The target is the UPF0102 protein EON81_00730, from a bacterium: MPHPPSIVRARSGDTGAAVPSRSELGAKFERIAADYLRDQGWTIVTRRWRGGGGELDLVAVEGEILVFVEVKASMAPGFAPEENMGTVKQRRLAGAMAAYLDSVGESEDRPCRLDLIAFDSEGMRHHRDIFSE

The starting design was a 72-residue minibinder: MSRLEAELDEDGVLSIRGEDFRIWIFFDSATDLFILILPRLSDGSSAYARLTPDELRRFLRELARAARRRRR

The two are predicted to dock like this:
């Protein structure tokens, strides 16, 4: 099993500054994903929402369904972005999703799901309803 | 072309939209490569290319040459 690429970046700019190259690249893929979803008729509600101990890349609506969208890109050959959704990340996403619903006054009964948009050398892929069954 | 729409957003992503296609292009300063994403509208897949500035220029020149040869 190949390991995810190990990109060693020194963290600097502790107060409110993101690592420039990672932050900038992530923002570009998130923008592209948002454009793609809008092309599909979705409404983008917000980007980079923080709460509940995590961060949500995109929050969107498809019809009546609230959809949280994680955006991942891999620049390394042989590693699929889909393989980097570990348990710690899943837990942080669940916390952020719950916090988001609370912050907008929505019931936990509202239909919602988590999607993944992945980018790599084979292109862009949209995986619907990940972590369900 | 009057039917093409091009927009450079605040994140530095150039979006080119036609009637039935979309192209995203941006420059990745960490690798000095242009990233091109071209969806295929018929099946929802996309092509993803990483090109140096010189490779992008050469690609455009080769397209122009091919078009010229067809015209004679």
């Amino acid at each position: 099993m190949p390991h995810p690429p190990s990109i060693v970046r020194a963290r600097s700019g502790d107060t409110g500054a993101a690592v420039p190259s990672r932050s900038e690249l992530g923002a570009k893929f998130e923008r592209i994903a948002a454009d793609y979803l809008r092309d599909q008729g979705w409404t983008i509600v917000t980007r980079r929402w923080r709460g509940g101990g995590g961060e949500l890349d995109l929050v969107a609506v498809e019809g009546e369904i609230l959809v949280f969208v994680e955006v991942k890109a891999s620049m390394a050959p042989g590693f699929a972005p889909e393989e980097n959704m570990g348990t710690v990340k899943q837990r942080r996403l669940a916390g952020a999703m719950a916090a988001y619903l609370d912050s907008v006054g929505e019931s936990e009964d509202r239909p919602c799901r988590l999607d993944l948009i992945a980018f790599d050398s084979e292109g862009m892929r949209h995986h619907r309803d990940i972590f369900s069954e | 072309m009057s039917r093409l729409e091009a927009e450079l957003d605040e994140d530095g992503v150039l979006s080119i939209r036609g009637e039935d296609f979309r192209i995203w292009i941006f420059f990745d300063s960490a690798t000095d490569l242009f990233i091109l994403i071209l969806p295929r509208l018929s099946d929802g897949s996309s092509a993803y290319a990483r090109l140096t500035p010189d490779e992008l220029r050469r690609f455009l020149r080769e397209l122009a040459r091919a078009a010229r040869r067809r015209r004679r």

The site combined a helical face of the target, running from Glu24 to Gln40, with Arg47, Met75 and the stretch from Phe119 to Met124. It offered charged side chains, such as Lys28, Arg31 and Asp35, alongside nonpolar ones, such as Leu25, Phe29 and Ile32. The binder met it mainly with side chains from its strands.

Nothing was measured in the lab: the structures and the effect of every swap were computed. Each round tested a swap in the parent sequence, meaning the best design up to that point.

The first round tested Asp11Asn. In a binder loop, Asp11 formed salt bridges with the target's Arg31 and Arg47, and a backbone hydrogen bond with its Lys28. Predicted affinity was essentially unchanged, and the parent sequence stayed. The neutral Asn11 kept the hydrogen bond but lost the salt bridges. Meanwhile, binder Glu7 paired with target Arg31 and binder Trp24 reached target Met124, which may have compensated.

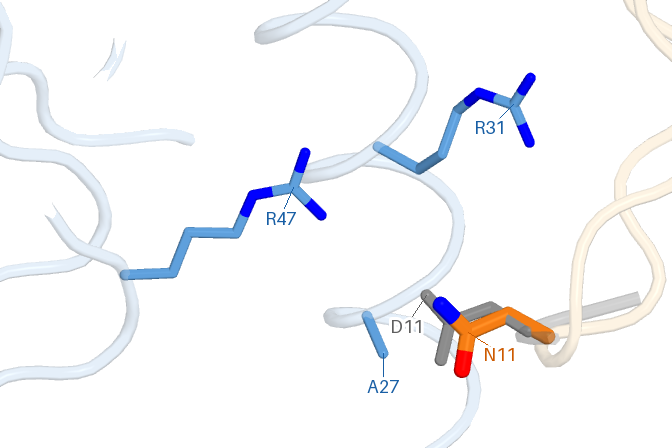
Asp11Asn near target Ala27, Arg31 and Arg47, with the old side chain in gray, the new one in orange and target residues in blue. Dashes in these pictures mark polar contacts in a single prediction; the discussion ignores those that don't recur across predictions.

Ile37Val shortened a side chain on the binder's fourth strand that lay against target Phe29, Ile32 and Phe119. The calculation showed no real preference, so Ile37 remained. Valine only grazed Phe29 and Ile32 and no longer reached Phe119, suggesting that close packing here contributed little in this setting.

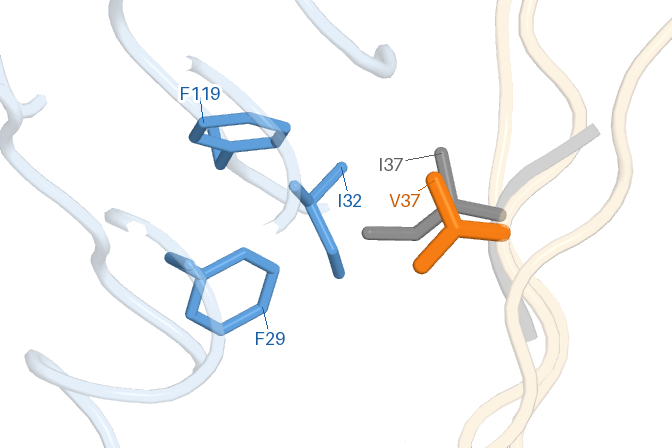
Ile37Val with target Phe29, Ile32 and Phe119.

Phe26Lys replaced a ring on the third strand that rested on target Leu25, Lys28, Phe29 and Ile32. Predicted affinity fell, and the swap was discarded. The variant could not be placed reliably on the target. A flexible, charged side chain was probably a poor substitute for a ring on this largely nonpolar patch.

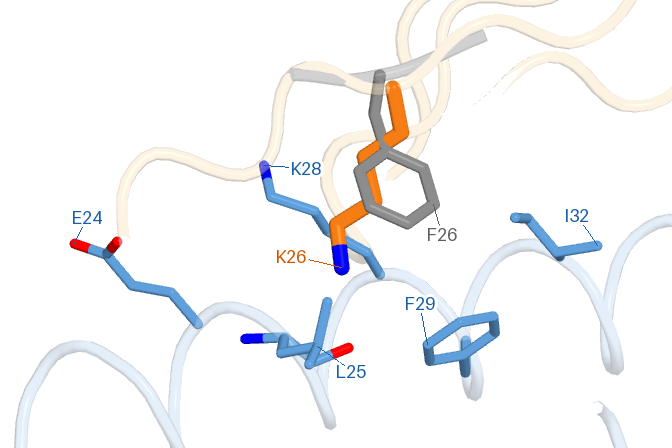
Phe26Lys, with the variant laid onto the earlier design's pose, beside target Glu24, Leu25, Lys28, Phe29 and Ile32.

On the second strand, binder Val13 contacted target Lys28 and Ile32, and the next round trimmed it with Val13Ala. The calculation disfavored the swap, and valine stayed. Again, no dependable binding arrangement emerged. Alanine may have been too small to cover Ile32 and the hydrocarbon stem of Lys28.

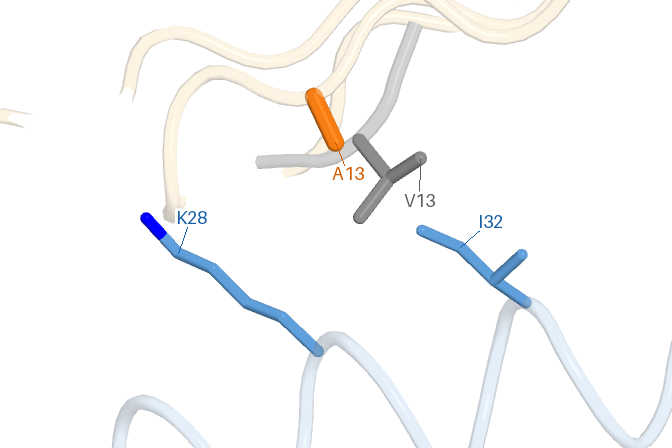
Val13Ala with target Lys28 and Ile32.

Asp9Glu lengthened an acidic side chain on the first strand that both lay against target Arg31 and formed a salt bridge with it. Predicted affinity held level, and the swap was not adopted. Glu9 preserved both interactions while the binder shifted, bringing its Pro39 against target Tyr36 and drawing its Tyr48 away from target Ser121. Either length of acid apparently suited the flexible arginine.

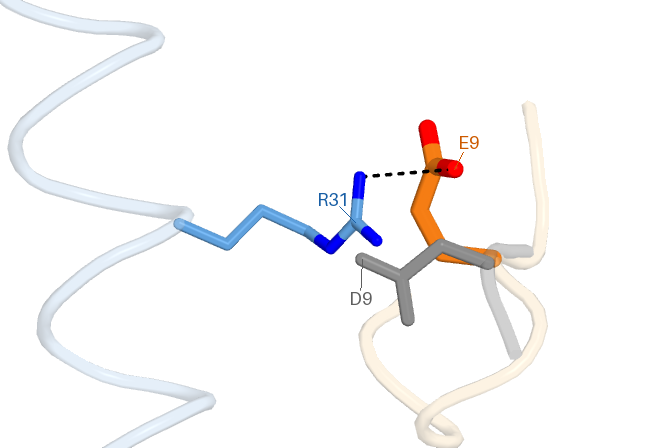
Asp9Glu with target Arg31, the old binder laid onto the new pose.

Tyr48Leu came next. From the fifth strand, the tyrosine spread across target Phe29, Met75, Phe119, Asp120, Ser121 and Gly123. Predicted affinity rose, and Leu48 entered the parent sequence. The leucine packed only against Met75, so the extent of contact did not explain the gain. A smaller aliphatic side chain may have fitted more easily than a rigid ring bearing a hydroxyl.

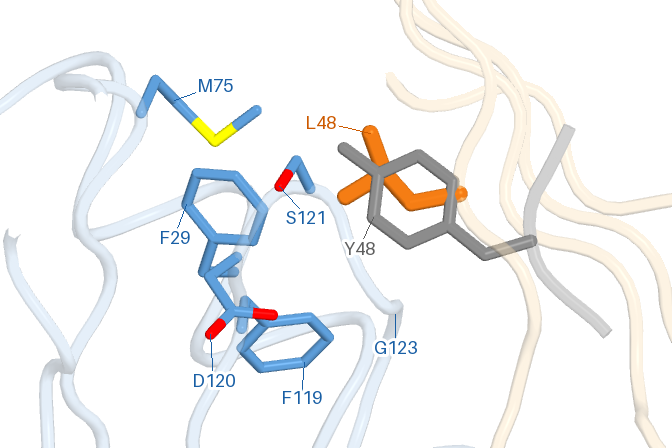
Tyr48Leu with target Phe29, Met75, Phe119, Asp120, Ser121 and Gly123.

Asp28Ile exchanged a third-strand acid, which touched target Leu25, for a hydrophobic residue. The calculation rated the two about equally, so Asp28 was kept. Ile28 also touched Leu25, but the binder moved. Its Phe34 met target Phe29 and its Leu36 met target Phe119 and Met124, while its Val13 left target Ile32 and its Arg22 left target Asp35. These gains and losses may have cancelled out.

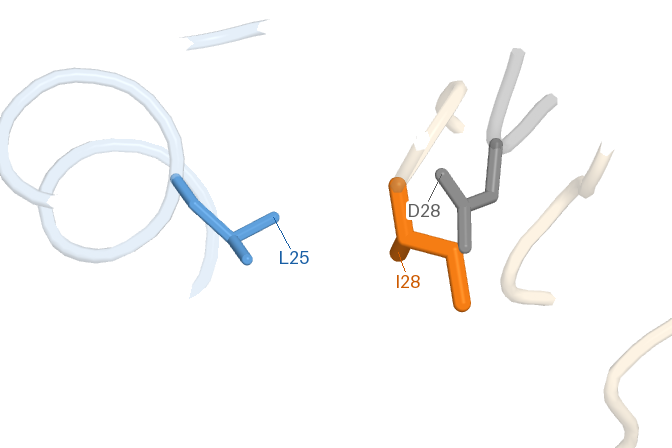
Asp28Ile with target Leu25.

Ala47Thr enlarged a fifth-strand residue that only brushed target Glu122 and Gly123. Predicted affinity hardly moved, and the parent sequence stood. Thr47 merely skimmed Gly123, so it seemed to have little to grip. Elsewhere, binder Glu10 gained a salt bridge with target Arg31, and binder Ser46 lost its backbone-to-backbone hydrogen bond with target Met124.

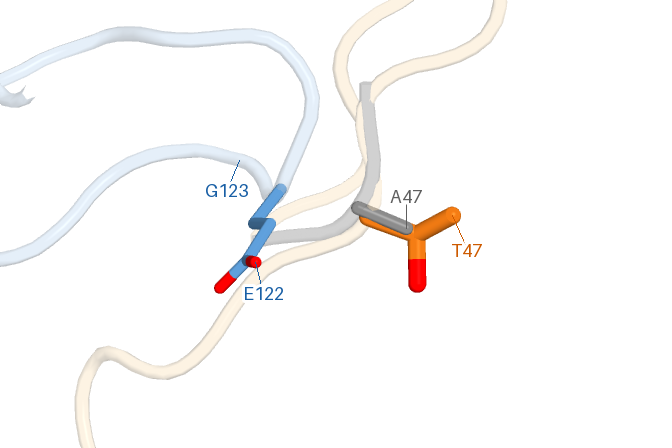
Ala47Thr with target Glu122 and Gly123.

Phe26Gln returned to the ring lying on target Leu25, Lys28, Phe29 and Ile32, this time with an uncharged polar replacement. Predicted affinity fell sharply, and Phe26 was retained. As with lysine, the variant found no reliable placement. Charge alone therefore could not account for both results, and the likelier common cause was loss of the broad hydrophobic ring.

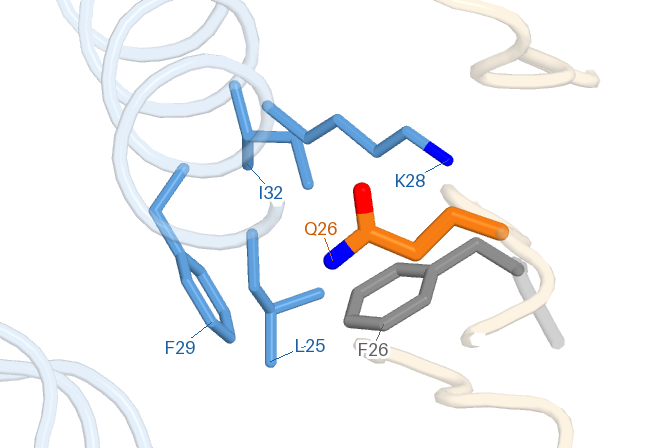
Phe26Gln with target Leu25, Lys28, Phe29 and Ile32.

Val13Ser put a small polar residue where valine had contacted target Lys28 and Ile32. This swap was disfavored by the calculation and set aside. Ser13 scarcely reached Lys28, and the binder shifted. Among other changes, its Asp9 came near the like-charged target Asp35, and its Asp11 lost the salt bridge with target Arg47. Together with the alanine result, this suggested that position 13 needed nonpolar bulk.

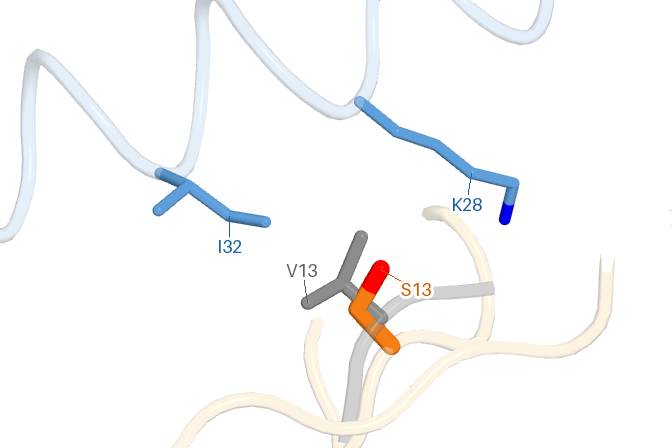
Val13Ser with target Lys28 and Ile32.

Asp9Ser removed the charge from the binder residue that leaned on target Arg31 and paired with it. The calculation was indifferent, and Asp9 stayed. Serine still touched Arg31, although without a salt bridge. That pairing looked dispensable, perhaps because neighboring binder acids could also engage the arginine.

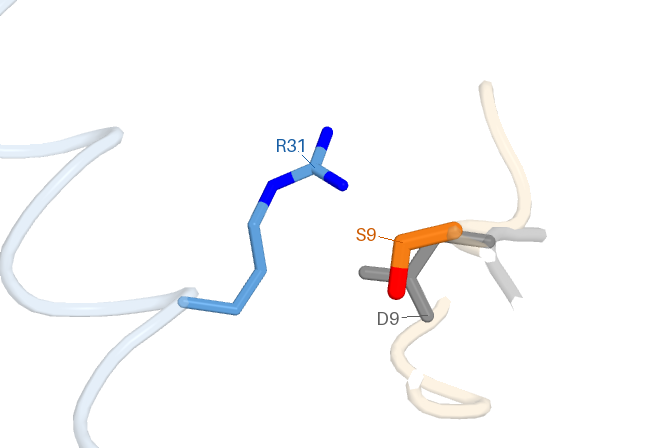
Asp9Ser with target Arg31.

Ile37Val was then tried in the sequence carrying Leu48, where binder Ile37 contacted target Ile32 and Phe119. This time predicted affinity rose, and Val37 joined the parent sequence. Valine touched only Ile32, but binder Leu48 now reached target Phe29. Binder Ser46 exchanged its backbone-to-backbone bond with target Met124 for another hydrogen bond to the same backbone, and binder Asp9 approached target Asp35. Since this swap had been neutral alongside Tyr48, its value appeared to depend on position 48, possibly because the shorter side chain let leucine settle against Phe29.

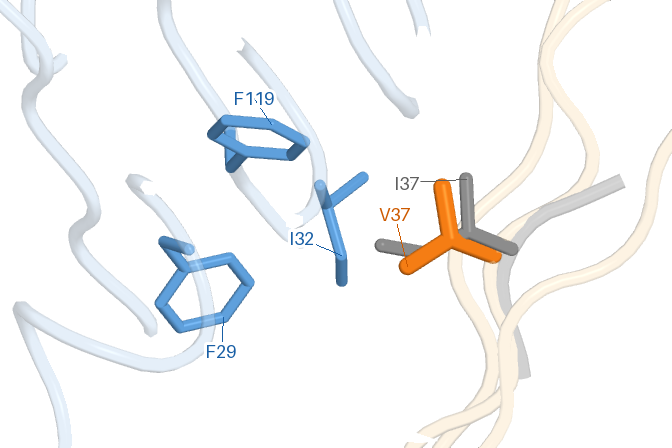
Ile37Val with target Phe29, Ile32 and Phe119.

Arg50Gln altered a fifth-strand residue that rested on target Met75. Predicted affinity stayed about the same, and the swap was not carried forward. The binder shifted, with Gln50 touching both Met75 and target Ala10. Arginine had made no salt bridge with the target, which probably explained why its charge could be spared.

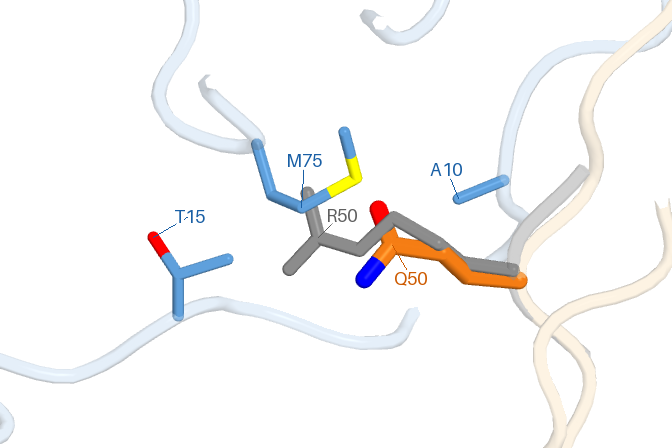
Arg50Gln with target Ala10, Thr15 and Met75, the old binder laid onto the new pose.

Pro39Tyr changed a fourth-strand proline that made only glancing contact with target Tyr36 and Met124. The calculation favored the swap, and Tyr39 became part of the parent sequence. Its ring packed against both residues, plausibly filling space that proline could not reach. The surroundings also rearranged: binder Arg17 replaced Arg22 as the salt-bridge partner of target Asp35, and binder Arg22 and Leu41 packed against target Asp39. Binder Val13 lost contact with target Ile32, and binder Trp24 with target Tyr36, so the gain could not be assigned to the new ring contacts alone.

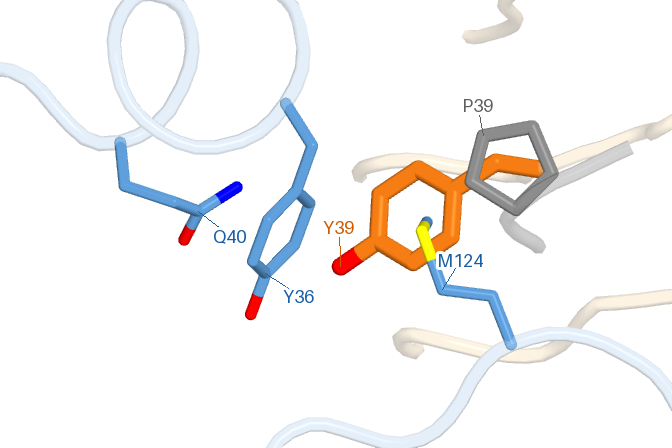
Pro39Tyr with target Tyr36, Gln40 and Met124.

Asp43Asn neutralized a binder loop residue that had no persistent contact with the target. There was no appreciable change in predicted affinity, and Asp43 remained. Asparagine made no lasting contact either, consistent with a position outside the interface.

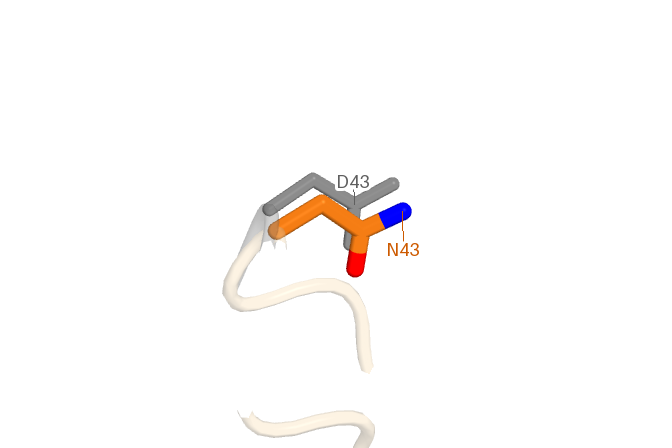
Asp43Asn, with no target residue close enough to be drawn.

Arg50Gln was tested again, now with Tyr39 present and binder Arg50 still on target Met75. Once more the calculation favored neither version, leaving the parent sequence intact. Gln50 kept the Met75 contact, binder Leu48 reached target Ser121, and binder Arg17 switched its salt bridge from target Asp35 to Asp39. Either long side chain seemed able to lie against the methionine.

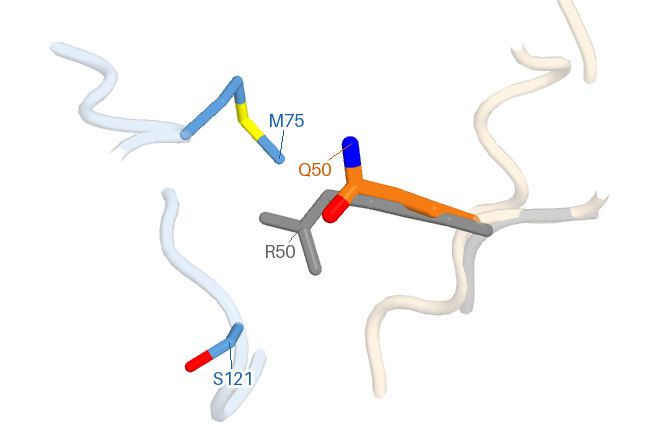
Arg50Gln with target Met75 and Ser121.

Gly12Phe introduced a ring on the second strand, where the binder's glycine had just grazed target Lys28. Predicted affinity dropped, so glycine was kept. Phe12 found no lasting partner on the target. Binder Val37 and Leu48 gained contacts with target Ile32 and Phe119, respectively, but binder Asp9 stopped packing on target Arg31 and binder Asp11 lost target Arg47. Glycine permits backbone angles that other residues resist, and replacing it may have distorted the adjoining loop.

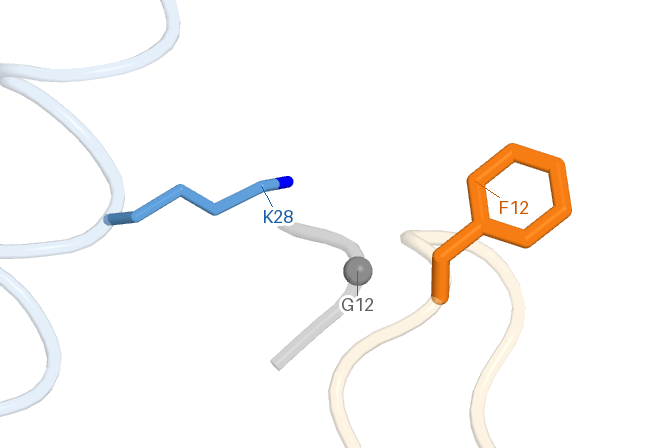
Gly12Phe with target Lys28.

Leu48Val shortened the binder side chain that by then contacted target Phe29, Met75 and Asp120. Predicted affinity neither rose nor fell appreciably, and Leu48 stayed. Valine kept Met75 and Asp120 and traded Phe29 for Gly123. Binder Val37 touched target Ile32, binder Ala30 touched target Pro20, and binder Arg17 again moved from target Asp35 to Asp39. The position seemed to accept either compact aliphatic residue, with no strict need to reach Phe29.

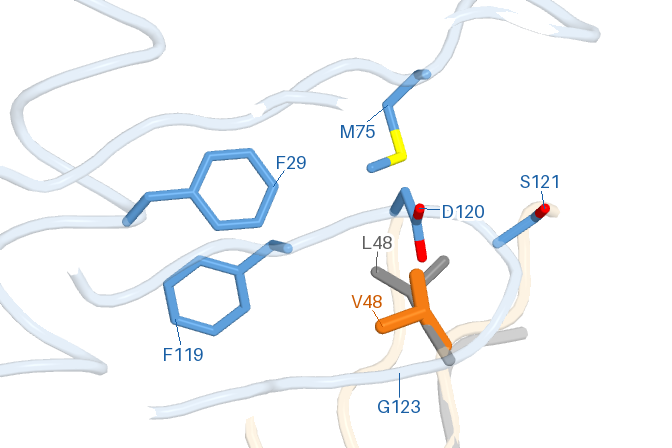
Leu48Val with target Phe29, Met75, Phe119, Asp120, Ser121 and Gly123.

Ala30Gly removed the methyl group from a binder loop residue with no regular target contact. The calculation found little to choose between them, and alanine remained. Gly30 only brushed target Ser21, while binder Arg17 made the same switch from target Asp35 to Asp39. The position probably lay too far toward the edge to matter much.

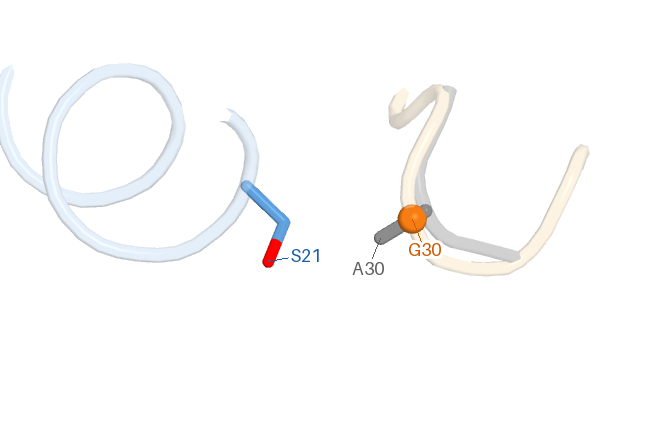
Ala30Gly with target Ser21.

The best design overall carried Ile37Val + Pro39Tyr + Tyr48Leu. Its predicted affinity was far above that of the starting design, and its interface was modelled with confidence. Its sequence was: MSRLEAELDEDGVLSIRGEDFRIWIFFDSATDLFILVLYRLSDGSSALARLTPDELRRFLRELARAARRRRR

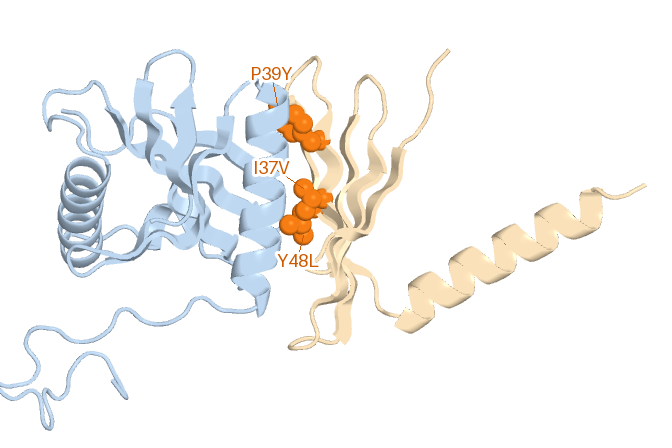
The final complex, with the target in pale blue, the binder in pale orange and the side chains that differ from the start as orange spheres.

For this target, the predictions favor a hydrophobic center with well-fitted neighbors. Binder position 26 called for a large nonpolar side chain, phenylalanine among those tried, over target Leu25, Lys28, Phe29 and Ile32. Position 13 called for the bulk of valine against target Lys28. An aromatic residue was favored at binder position 39, against target Tyr36 and Met124. Near target Met75, leucine was favored over tyrosine at position 48, and valine later served about equally well. With Leu48 present, the smaller valine was preferred at position 37. Binder Trp24 and Ile35 also lay on the target's helical face, but neither was varied.

Around this center, the modelled interface paired binder Asp9, Glu10 and Asp11 with target Arg31, Asp11 also with target Arg47, and binder Arg17 and Arg22 with target Asp35 and Asp39, respectively. The charges at positions 9 and 11 could each be removed with little predicted cost, although they were never removed together. Binder positions 28, 30, 43, 47 and 50 tolerated the swaps tried. The predictions argue against polar or charged residues at position 26, very small ones at position 13, and a bulky ring in place of Gly12.